The target is the transcriptional regulator HTH-type FeoC domain-containing protein from Rhodomicrobium.

Target sequence: MITLSELGRYLENRGQATLSEMSIHFGSSRDAVRGALDLMVSKGRVRKLPVSQAPCGCGCSASCECVEVFEWVGPKSGPTH

Starting antibody Fv, with the heavy chain (HC) and light chain (LC) each numbered sequentially: VH: EVQLVESGAEVKKPGSSVKVSCKASGYTFTGDTMHWVRQAPGQGLEWMGGINLRYGLTYYAQKFQGRVTITADESTSTAYMELSSLRSEDTAVYYCARSHFKRGYVLDVWGQGTTVTVSS VL: QSALTQPASVSGSLGQSVTISCTGTSSDLGDGGYFSWYQQHPGKAPNLMIYESNRASGVSNRFSGSKSGNTASLTISGLQAEDEADYYCSSEPQSFIWVFGGGTKLTVL

Computed backbone of the complex, before any changes:
Amino acid sequence: MITLSELGRYLENRGQATLSEMSIHFGSSRDAVRGALDLMVSKGRVRKLPVSQAPCGCGCSASCECVEVFEWVGPKSGPTH
Amino acid sequence: EVQLVESGAEVKKPGSSVKVSCKASGYTFTGDTMHWVRQAPGQGLEWMGGINLRYGLTYYAQKFQGRVTITADESTSTAYMELSSLRSEDTAVYYCARSHFKRGYVLDVWGQGTTVTVSS
Amino acid sequence: QSALTQPASVSGSLGQSVTISCTGTSSDLGDGGYFSWYQQHPGKAPNLMIYESNRASGVSNRFSGSKSGNTASLTISGLQAEDEADYYCSSEPQSFIWVFGGGTKLTVL
């Protein structure tokens, strides 16, 4: 089981990572990792990058998985205290 | 030292296309997003789109969808922006600008700009 | 027309302080976006000065940024001749749309 703290430290160090990279790194399912990431997005710590408009992005037809990239943005405004 | 160097000025006729290049040096091209921003004479800055090669992501502002194509070449660390069906209102300075993968919401390095003039 | 509203011009005397405002919607500047300020001298590319309340590397501590409600502010203290330039505010809402203000010409008297 991964924690938000572990996932947050990983993503903060990487800056950006795909859902697949994080799933493999932590040995957790895509759904479990996505759930944790969605919570971090709602708290303003992480953002999901926009959907690609390149051919790779349209490869979501049968059996294909779209690349989901998440970016660490940290606390939203001002210097940290 | 991080640098973005753009291709030279262009003079084009209406209806043609222009392709501007932006060569990056002094940092790893992987993970960062290269953006294109233009500035018409006497006007403000206008974002056109961007590309991130690490994840194969390409983004376009709705205004330019269908006329702009953004590509990049990892082996030469060069990004390209092609704008087709040029009109006189496309006369502008075209900048490339980078957002670092750890702070993707700012444009921290800018190219020198490429002047594109569209006239008959 | 720009979605972020800036005054067209602002002036101040050497050694004084000026504040440049940038007003948008709540989605642009309130809880929905990340704001930044860029300086542009004539014939040059824009240069990042401020992101949120932080100064970019190498930027003088005479420059500071803040946000209250739907208004971002750039304050320049101890005005110097080289501060004379165009200043643009920018917002990047979390939906990948980059929005720029129309720019403010700062004149140093």

All structures and effects on binding described here come from computer predictions of the interface, not from measurements.

What happens when the HC changes from G to D at position 56 and from G to Y at position 104? These glycines lie in CDR-H2 and CDR-H3 of the starting design, which has no reliable pose from which to read contacts.

Result: The predicted effect is negative, so the starting design remains the template, the best design so far. The variant has no dependable pose either, leaving the cause unclear.

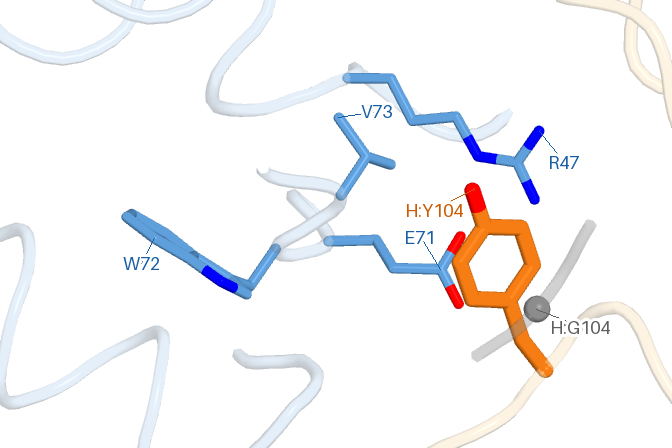
G to Y at HC position 104, with the old residue gray, the new one orange, and target R47, E71, W72 and V73 blue. Only one of the repeated predictions is pictured each time, with dashes for its possible hydrogen bonds; the text goes by what most predictions agree on, which may be fewer bonds.

How does the design respond to Y to A at HC position 55, in CDR-H2, plus N to Y at LC position 54, in CDR-L2? Neither original residue can be placed against the target with confidence.

Result: This variant underperforms in silico and is dropped. Its placement is still uncertain, so no contact explains the decline.

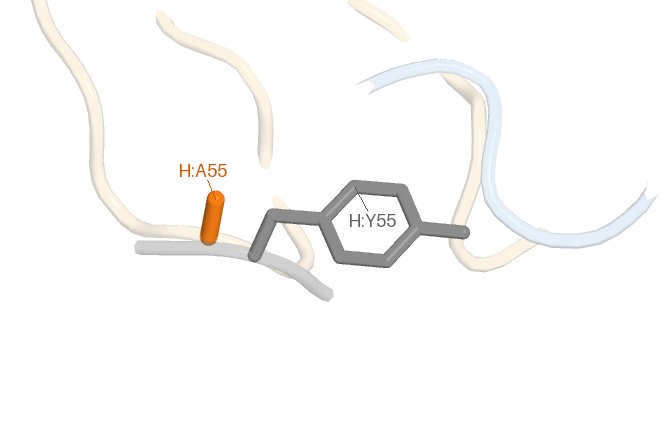
Y to A at HC position 55, with the old binder overlaid on the new pose and no target residue near enough to draw.

What does Y to R at HC position 105 do? This CDR-H3 tyrosine has no contacts that can be trusted.

Result: The variant outperforms the template in silico and replaces it. A credible pose emerges, with HC R105 forming a salt bridge to target E71. Pairing with that carboxylate plausibly helps position the loop, despite the nearby positive charge of target R47.

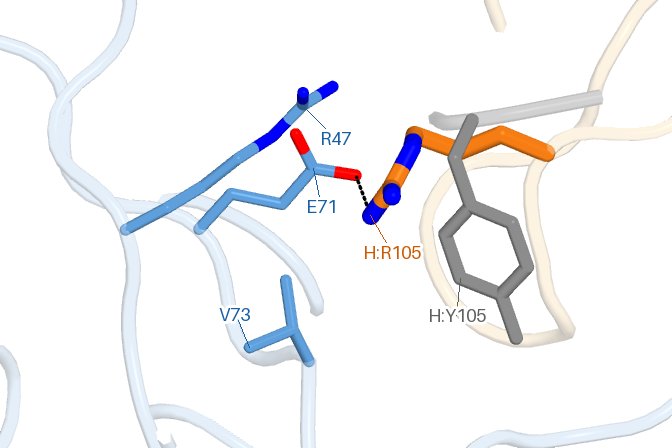
Y to R at HC position 105, with target R47, E71 and V73.

What follows from Y to K at HC position 59 together with F to Y at HC position 101? In CDR-H2, HC Y59 rests against target P50 and S52 and hydrogen-bonds to the P50 backbone. In CDR-H3, HC F101 lies against target Q16.

Result: The predicted effect is strongly negative, and the template stays. The pose becomes unreliable. Lysine may be a poor substitute for a flat ring, or the added hydroxyl may not fit, but the two mutations cannot be judged separately.

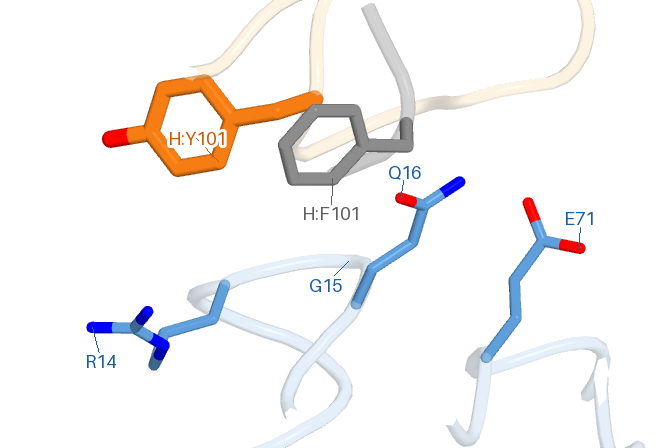
F to Y at HC position 101, with target R14, G15, Q16 and E71.

What is the effect of Y to H at HC position 55? The tyrosine sits against target T18, E21 and V69 and makes a hydrogen bond to E21.

Result: The variant underperforms in silico and is set aside. This mutation alone is enough to unsettle the pose. Histidine is shorter and more polar, so it probably cannot both cover this patch and reach the glutamate.

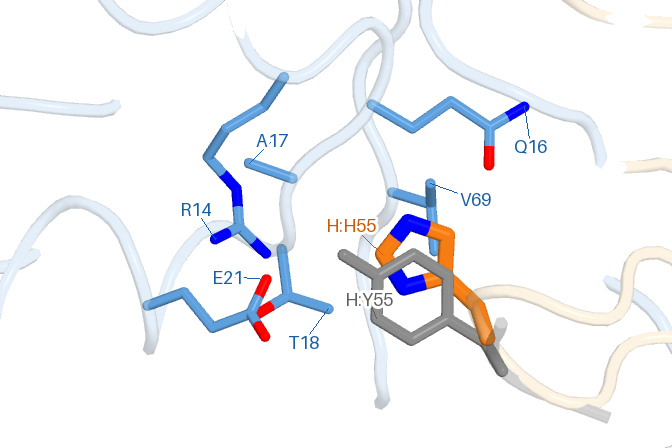
Y to H at HC position 55, overlaid on the template's pose, with target R14, Q16, A17, T18, E21 and V69.

How do L to D at HC position 57 and H to Y at HC position 100 fare? HC L57, in CDR-H2, leans on target S52, while HC H100, in CDR-H3, has no consistent partner on the target.

Result: The pair falls far below the template in silico and is discarded. No trustworthy pose remains. Placing a carboxylate where leucine packs could carry a desolvation cost, though the larger ring in CDR-H3 may also contribute.

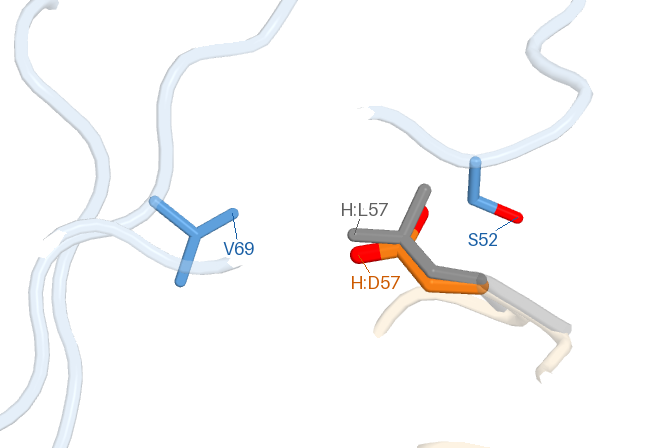
L to D at HC position 57, overlaid on the template's pose, with target S52 and V69.

What about Y to G at HC position 55 with Y to R at LC position 34? HC Y55 contacts target T18, E21 and V69, and LC Y34, in CDR-L1, lies against target K76.

Result: A large negative effect is predicted, leaving the template unchanged. The binder again lacks a settled position. Glycine removes the ring and hydroxyl, while arginine may repel target K76, and either could account for the loss.

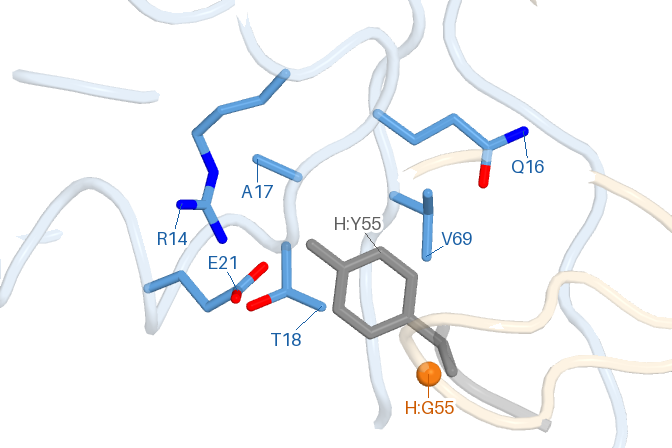
Y to G at HC position 55, with target R14, Q16, A17, T18, E21 and V69.

What comes of N to I at HC position 52 and Q to L at LC position 94? HC N52, in CDR-H2, hydrogen-bonds to target Q16. LC Q94, in CDR-L3, makes no lasting target contact.

Result: The predicted effect is positive, and both mutations enter the template. HC I52 only grazes target Q16 and L49, while LC L94 packs against target R47 and hydrogen-bonds to it through the leucine's backbone. Hydrogen bonds also appear from HC Y55 to the target Q16 backbone and from the HC Y60 backbone to target Q53, as LC G32 loses its bond to target K76. Better packing around the arginine may help, but neither mutation can take sole credit.

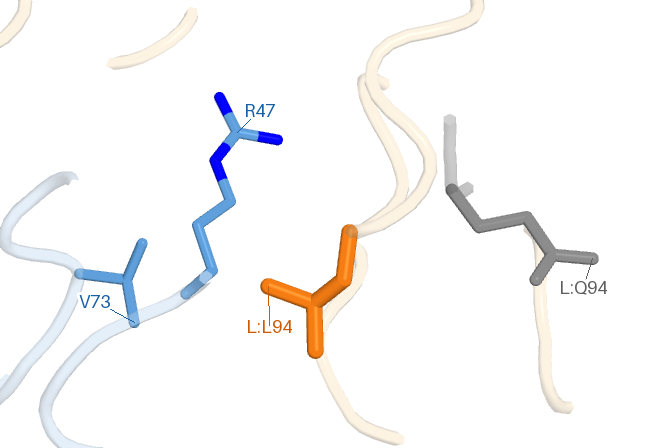
Q to L at LC position 94, with target R47 and V73.

How does a variant do with T to S at HC position 58, Y to R at LC position 51 and L to F at LC position 94? The backbone of HC T58, in CDR-H2, hydrogen-bonds with target S52 and Q53. Framework residue LC Y51 brushes target P79, and LC L94 engages target R47.

Result: It underperforms by a wide margin in silico, and none of it is kept. With the pose now uncertain, crowding of target R47 by phenylalanine is only one possible cause.

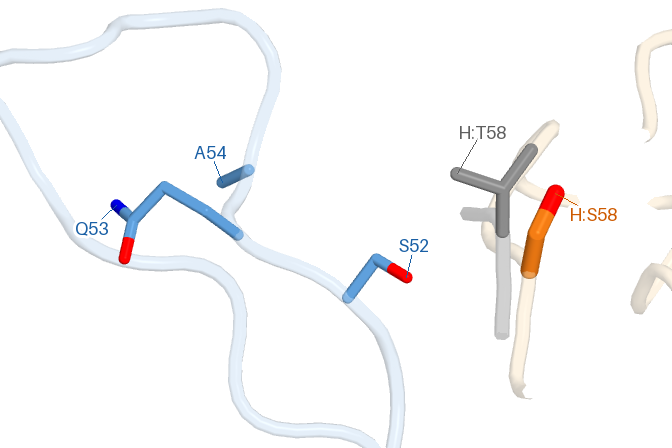
T to S at HC position 58, with target S52, Q53 and A54.

What happens with F to P at HC position 101 and E to S at LC position 92? HC F101 now rests on target R14 and G15, and LC E92, in CDR-L3, forms a salt bridge with target R47.

Result: The predicted effect is negative, so the template holds. HC P101 meets target G15 and Q16, LC S92 finds no stable partner, and the binder shifts. HC R105 and LC S95 gain bonds to target E71, but the backbone-mediated bonds between HC Y55 and target Q16 and between LC L94 and target R47 disappear. Proline may reshape CDR-H3, although its effect is not isolated.

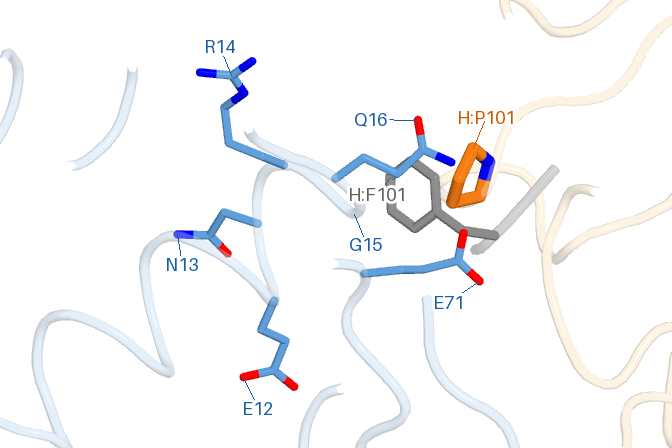
F to P at HC position 101, with target E12, N13, R14, G15, Q16 and E71.

What do T to P at HC position 58 and F to G at LC position 96 bring? HC T58 bonds through its backbone to target S52 and Q53, while LC F96, in CDR-L3, sits against target P50.

Result: This variant outperforms the template by a wide margin in silico and takes its place. HC P58 makes a backbone-to-backbone hydrogen bond with target S52, and LC G96 just skims target R47. HC I52 settles onto target L49, HC L57 moves from target S52 to V51, and HC Y59 gives up its bond to target P50 and its packing with S52. Proline may stiffen CDR-H2, and removing the phenyl ring may let the hydrophobic surfaces fit more closely. Their separate contributions are unknown.

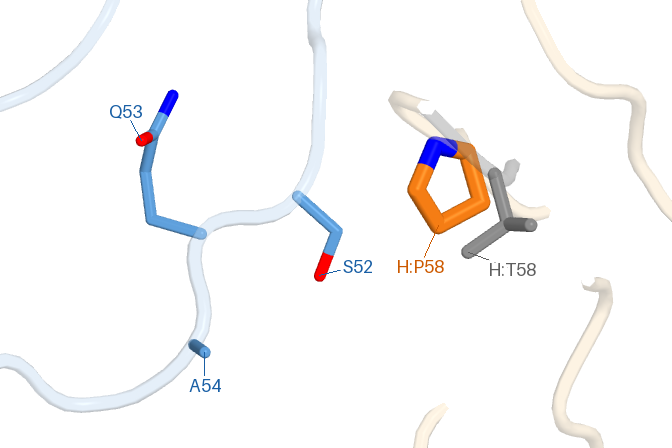
T to P at HC position 58, with target S52, Q53 and A54.

How do F to R at HC position 101, E to D at LC position 92 and G to Y at LC position 96 work out? HC F101 covers target R14 and G15, LC E92 pairs with target R47, and LC G96 scarcely reaches that arginine.

Result: Together they have a negative predicted effect and are not adopted. HC R101 retains only the contact with target G15, and LC D92 preserves the salt bridge. LC Y96 presses against target R47, L49 and P50, while LC L94 loses its backbone bond to R47. Restored bulk at LC position 96, or positive charge near target R14, may outweigh the added packing.

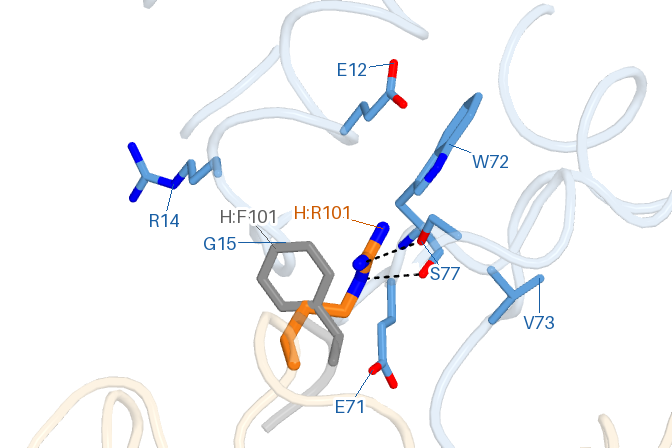
F to R at HC position 101, with target E12, R14, G15, E71, W72, V73 and S77.

What if CDR-H3 takes S to Y at HC position 99 and H to N at HC position 100? Neither existing residue touches the target consistently.

Result: The variant underperforms in silico, and the template is retained. HC Y99 packs against and hydrogen-bonds to target E71, while HC N100 remains unengaged. HC T33 gains a hydrogen bond to target Q16, and HC Y59 reaches target V51. These added contacts do not explain the decline.

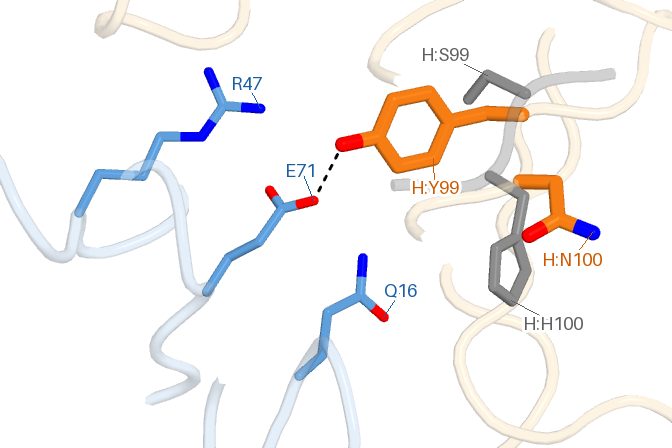
S to Y at HC position 99 and H to N at HC position 100, with target Q16, R47 and E71.

What is the outcome of T to D at HC position 33 with E to S at LC position 92? HC T33, in CDR-H1, lightly touches target Q16, and LC E92 holds its salt bridge to target R47.

Result: The predicted effect is neutral, and the template stands. HC D33 hydrogen-bonds to target Q16 but sits near the like charge of target E71. LC S92 bonds to target R47 through both backbone and side chain, as LC L94 loses its own bond there. The gains and losses may roughly cancel.

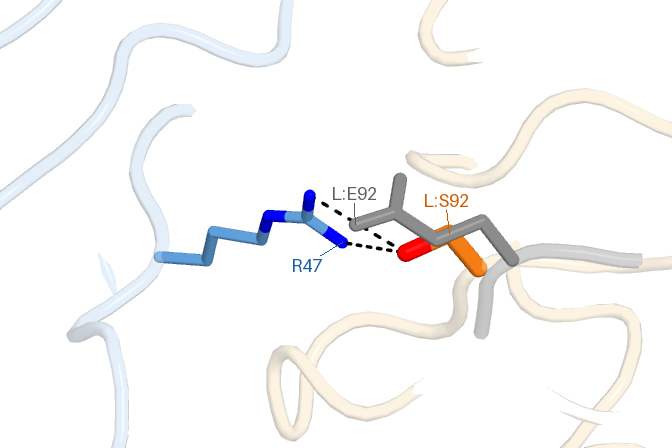
E to S at LC position 92, with target R47.

How does T to D at HC position 33 combine with S to Y at HC position 99? The threonine grazes target Q16, and the serine has no regular target partner.

Result: This variant draws about level with the template in silico and does not replace it. HC D33 again bonds to target Q16 near E71. HC Y99 hydrogen-bonds to target R47 and E71 and lies against E71. Charge repulsion and the loss of the LC L94 backbone bond to target R47 may offset these gains.

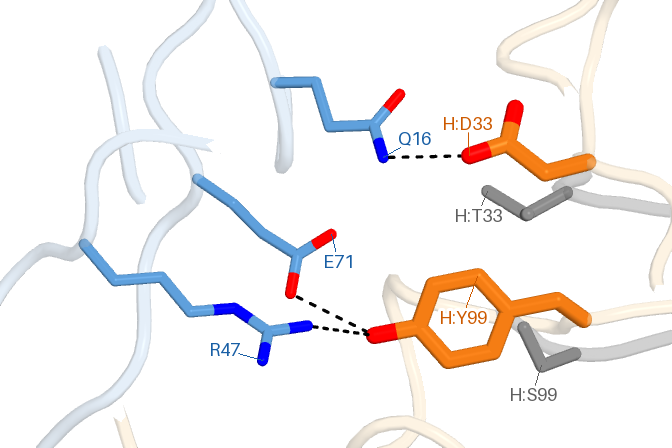
S to Y at HC position 99 and T to D at HC position 33, with target Q16, R47 and E71.

What does H to N at HC position 100 do alone? The histidine has no persistent contact with the target.

Result: Predicted binding is essentially unchanged, and the histidine stays. HC N100 does not engage the target either, which probably explains the tolerance. LC G33 and LC E52 lose their bonds to target K76, while LC K67 is no longer near that like charge.

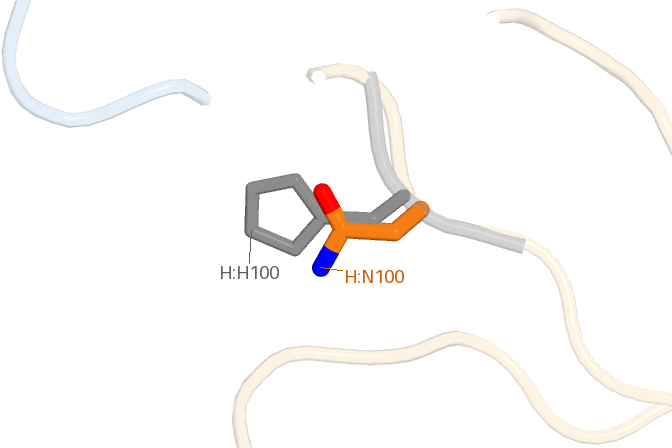
H to N at HC position 100, with no target residue near enough to draw.

And what does S to Y at HC position 99 do alone? The small serine does not reliably reach the target.

Result: The variant performs about the same in silico, so the template is kept. HC Y99 hydrogen-bonds to target R47 and rests on E71, perhaps balancing the lost bonds from LC L94 to target R47 and from LC E52 to target K76. The mutations at HC positions 99 and 100 thus look neutral separately but unfavorable together.

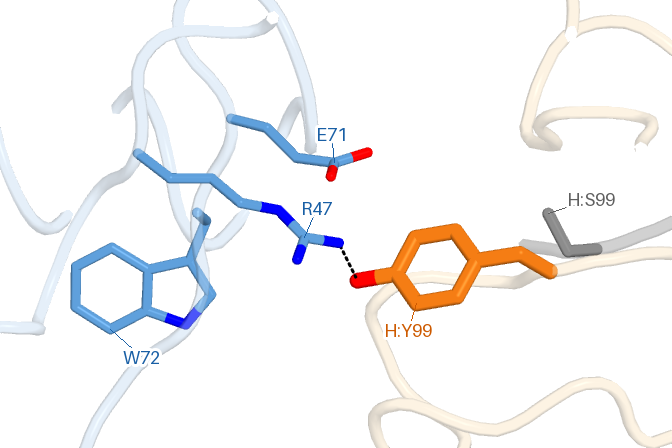
S to Y at HC position 99, with target R47, E71 and W72.

What happens when T to D at HC position 33, S to Y at HC position 99 and E to S at LC position 92 come together? In the template, HC T33 brushes target Q16, HC S99 is unengaged, and LC E92 pairs with target R47.

Result: The predicted effect is positive, and this variant becomes the template. HC D33 hydrogen-bonds to target Q16, HC Y99 to target R47 and E71, and LC S92 to target R47. HC Y59, F101 and K102 gain packing with target V51, Q16 and R14, respectively, while LC L94 loses its backbone bond to target R47 and its contact with V73. Since omitting either the tyrosine or the new serine gives a neutral outcome, the two probably cooperate around the arginine. Whether the aspartate is needed is untested.

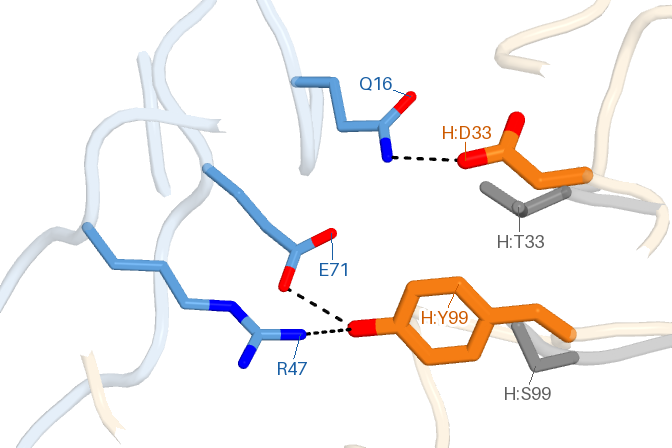
S to Y at HC position 99 and T to D at HC position 33, with target Q16, R47 and E71.

This last variant is the best overall, far outperforming the starting design in silico, and its interface is predicted with confidence.

Final sequence: VH: EVQLVESGAEVKKPGSSVKVSCKASGYTFTGDDMHWVRQAPGQGLEWMGGIILRYGLPYYAQKFQGRVTITADESTSTAYMELSSLRSEDTAVYYCARYHFKRGRVLDVWGQGTTVTVSS VL: QSALTQPASVSGSLGQSVTISCTGTSSDLGDGGYFSWYQQHPGKAPNLMIYESNRASGVSNRFSGSKSGNTASLTISGLQAEDEADYYCSSSPLSGIWVFGGGTKLTVL

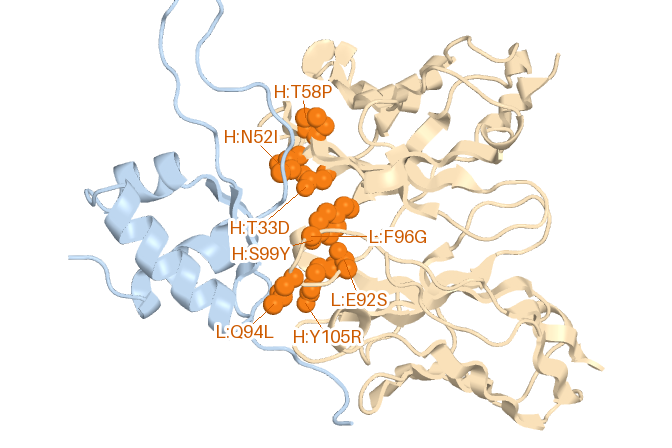
The whole final complex, with the target pale blue, the binder pale orange, and side chains that differ from the start as orange spheres.

The predictions favor a binder that surrounds target Q16, R47 and E71 with hydrogen-bonding groups: HC D33, HC Y99 and LC S92, introduced as a set. LC L94 and HC R105 pack against target R47. Arginine at HC position 105 is favorable as a single mutation, although its early salt bridge is absent from the final model.

Along target L49, P50, V51, V67 and V69, the predictions favor hydrophobic side chains from HC I52, L57 and Y59, with HC P58 pairing backbones with target S52 and a glycine at LC position 96. They also favor keeping tyrosine at HC position 55 against target T18, E21 and V69, and phenylalanine at HC position 101 against target G15 and Q16.

The clearest thing to avoid is replacing HC Y55, where even histidine lowers predicted binding. Charged residues at HC positions 57 and 59, substitutes for HC F101, and aromatic rings at LC positions 94 and 96 also look unfavorable, though that evidence comes only from combined mutations.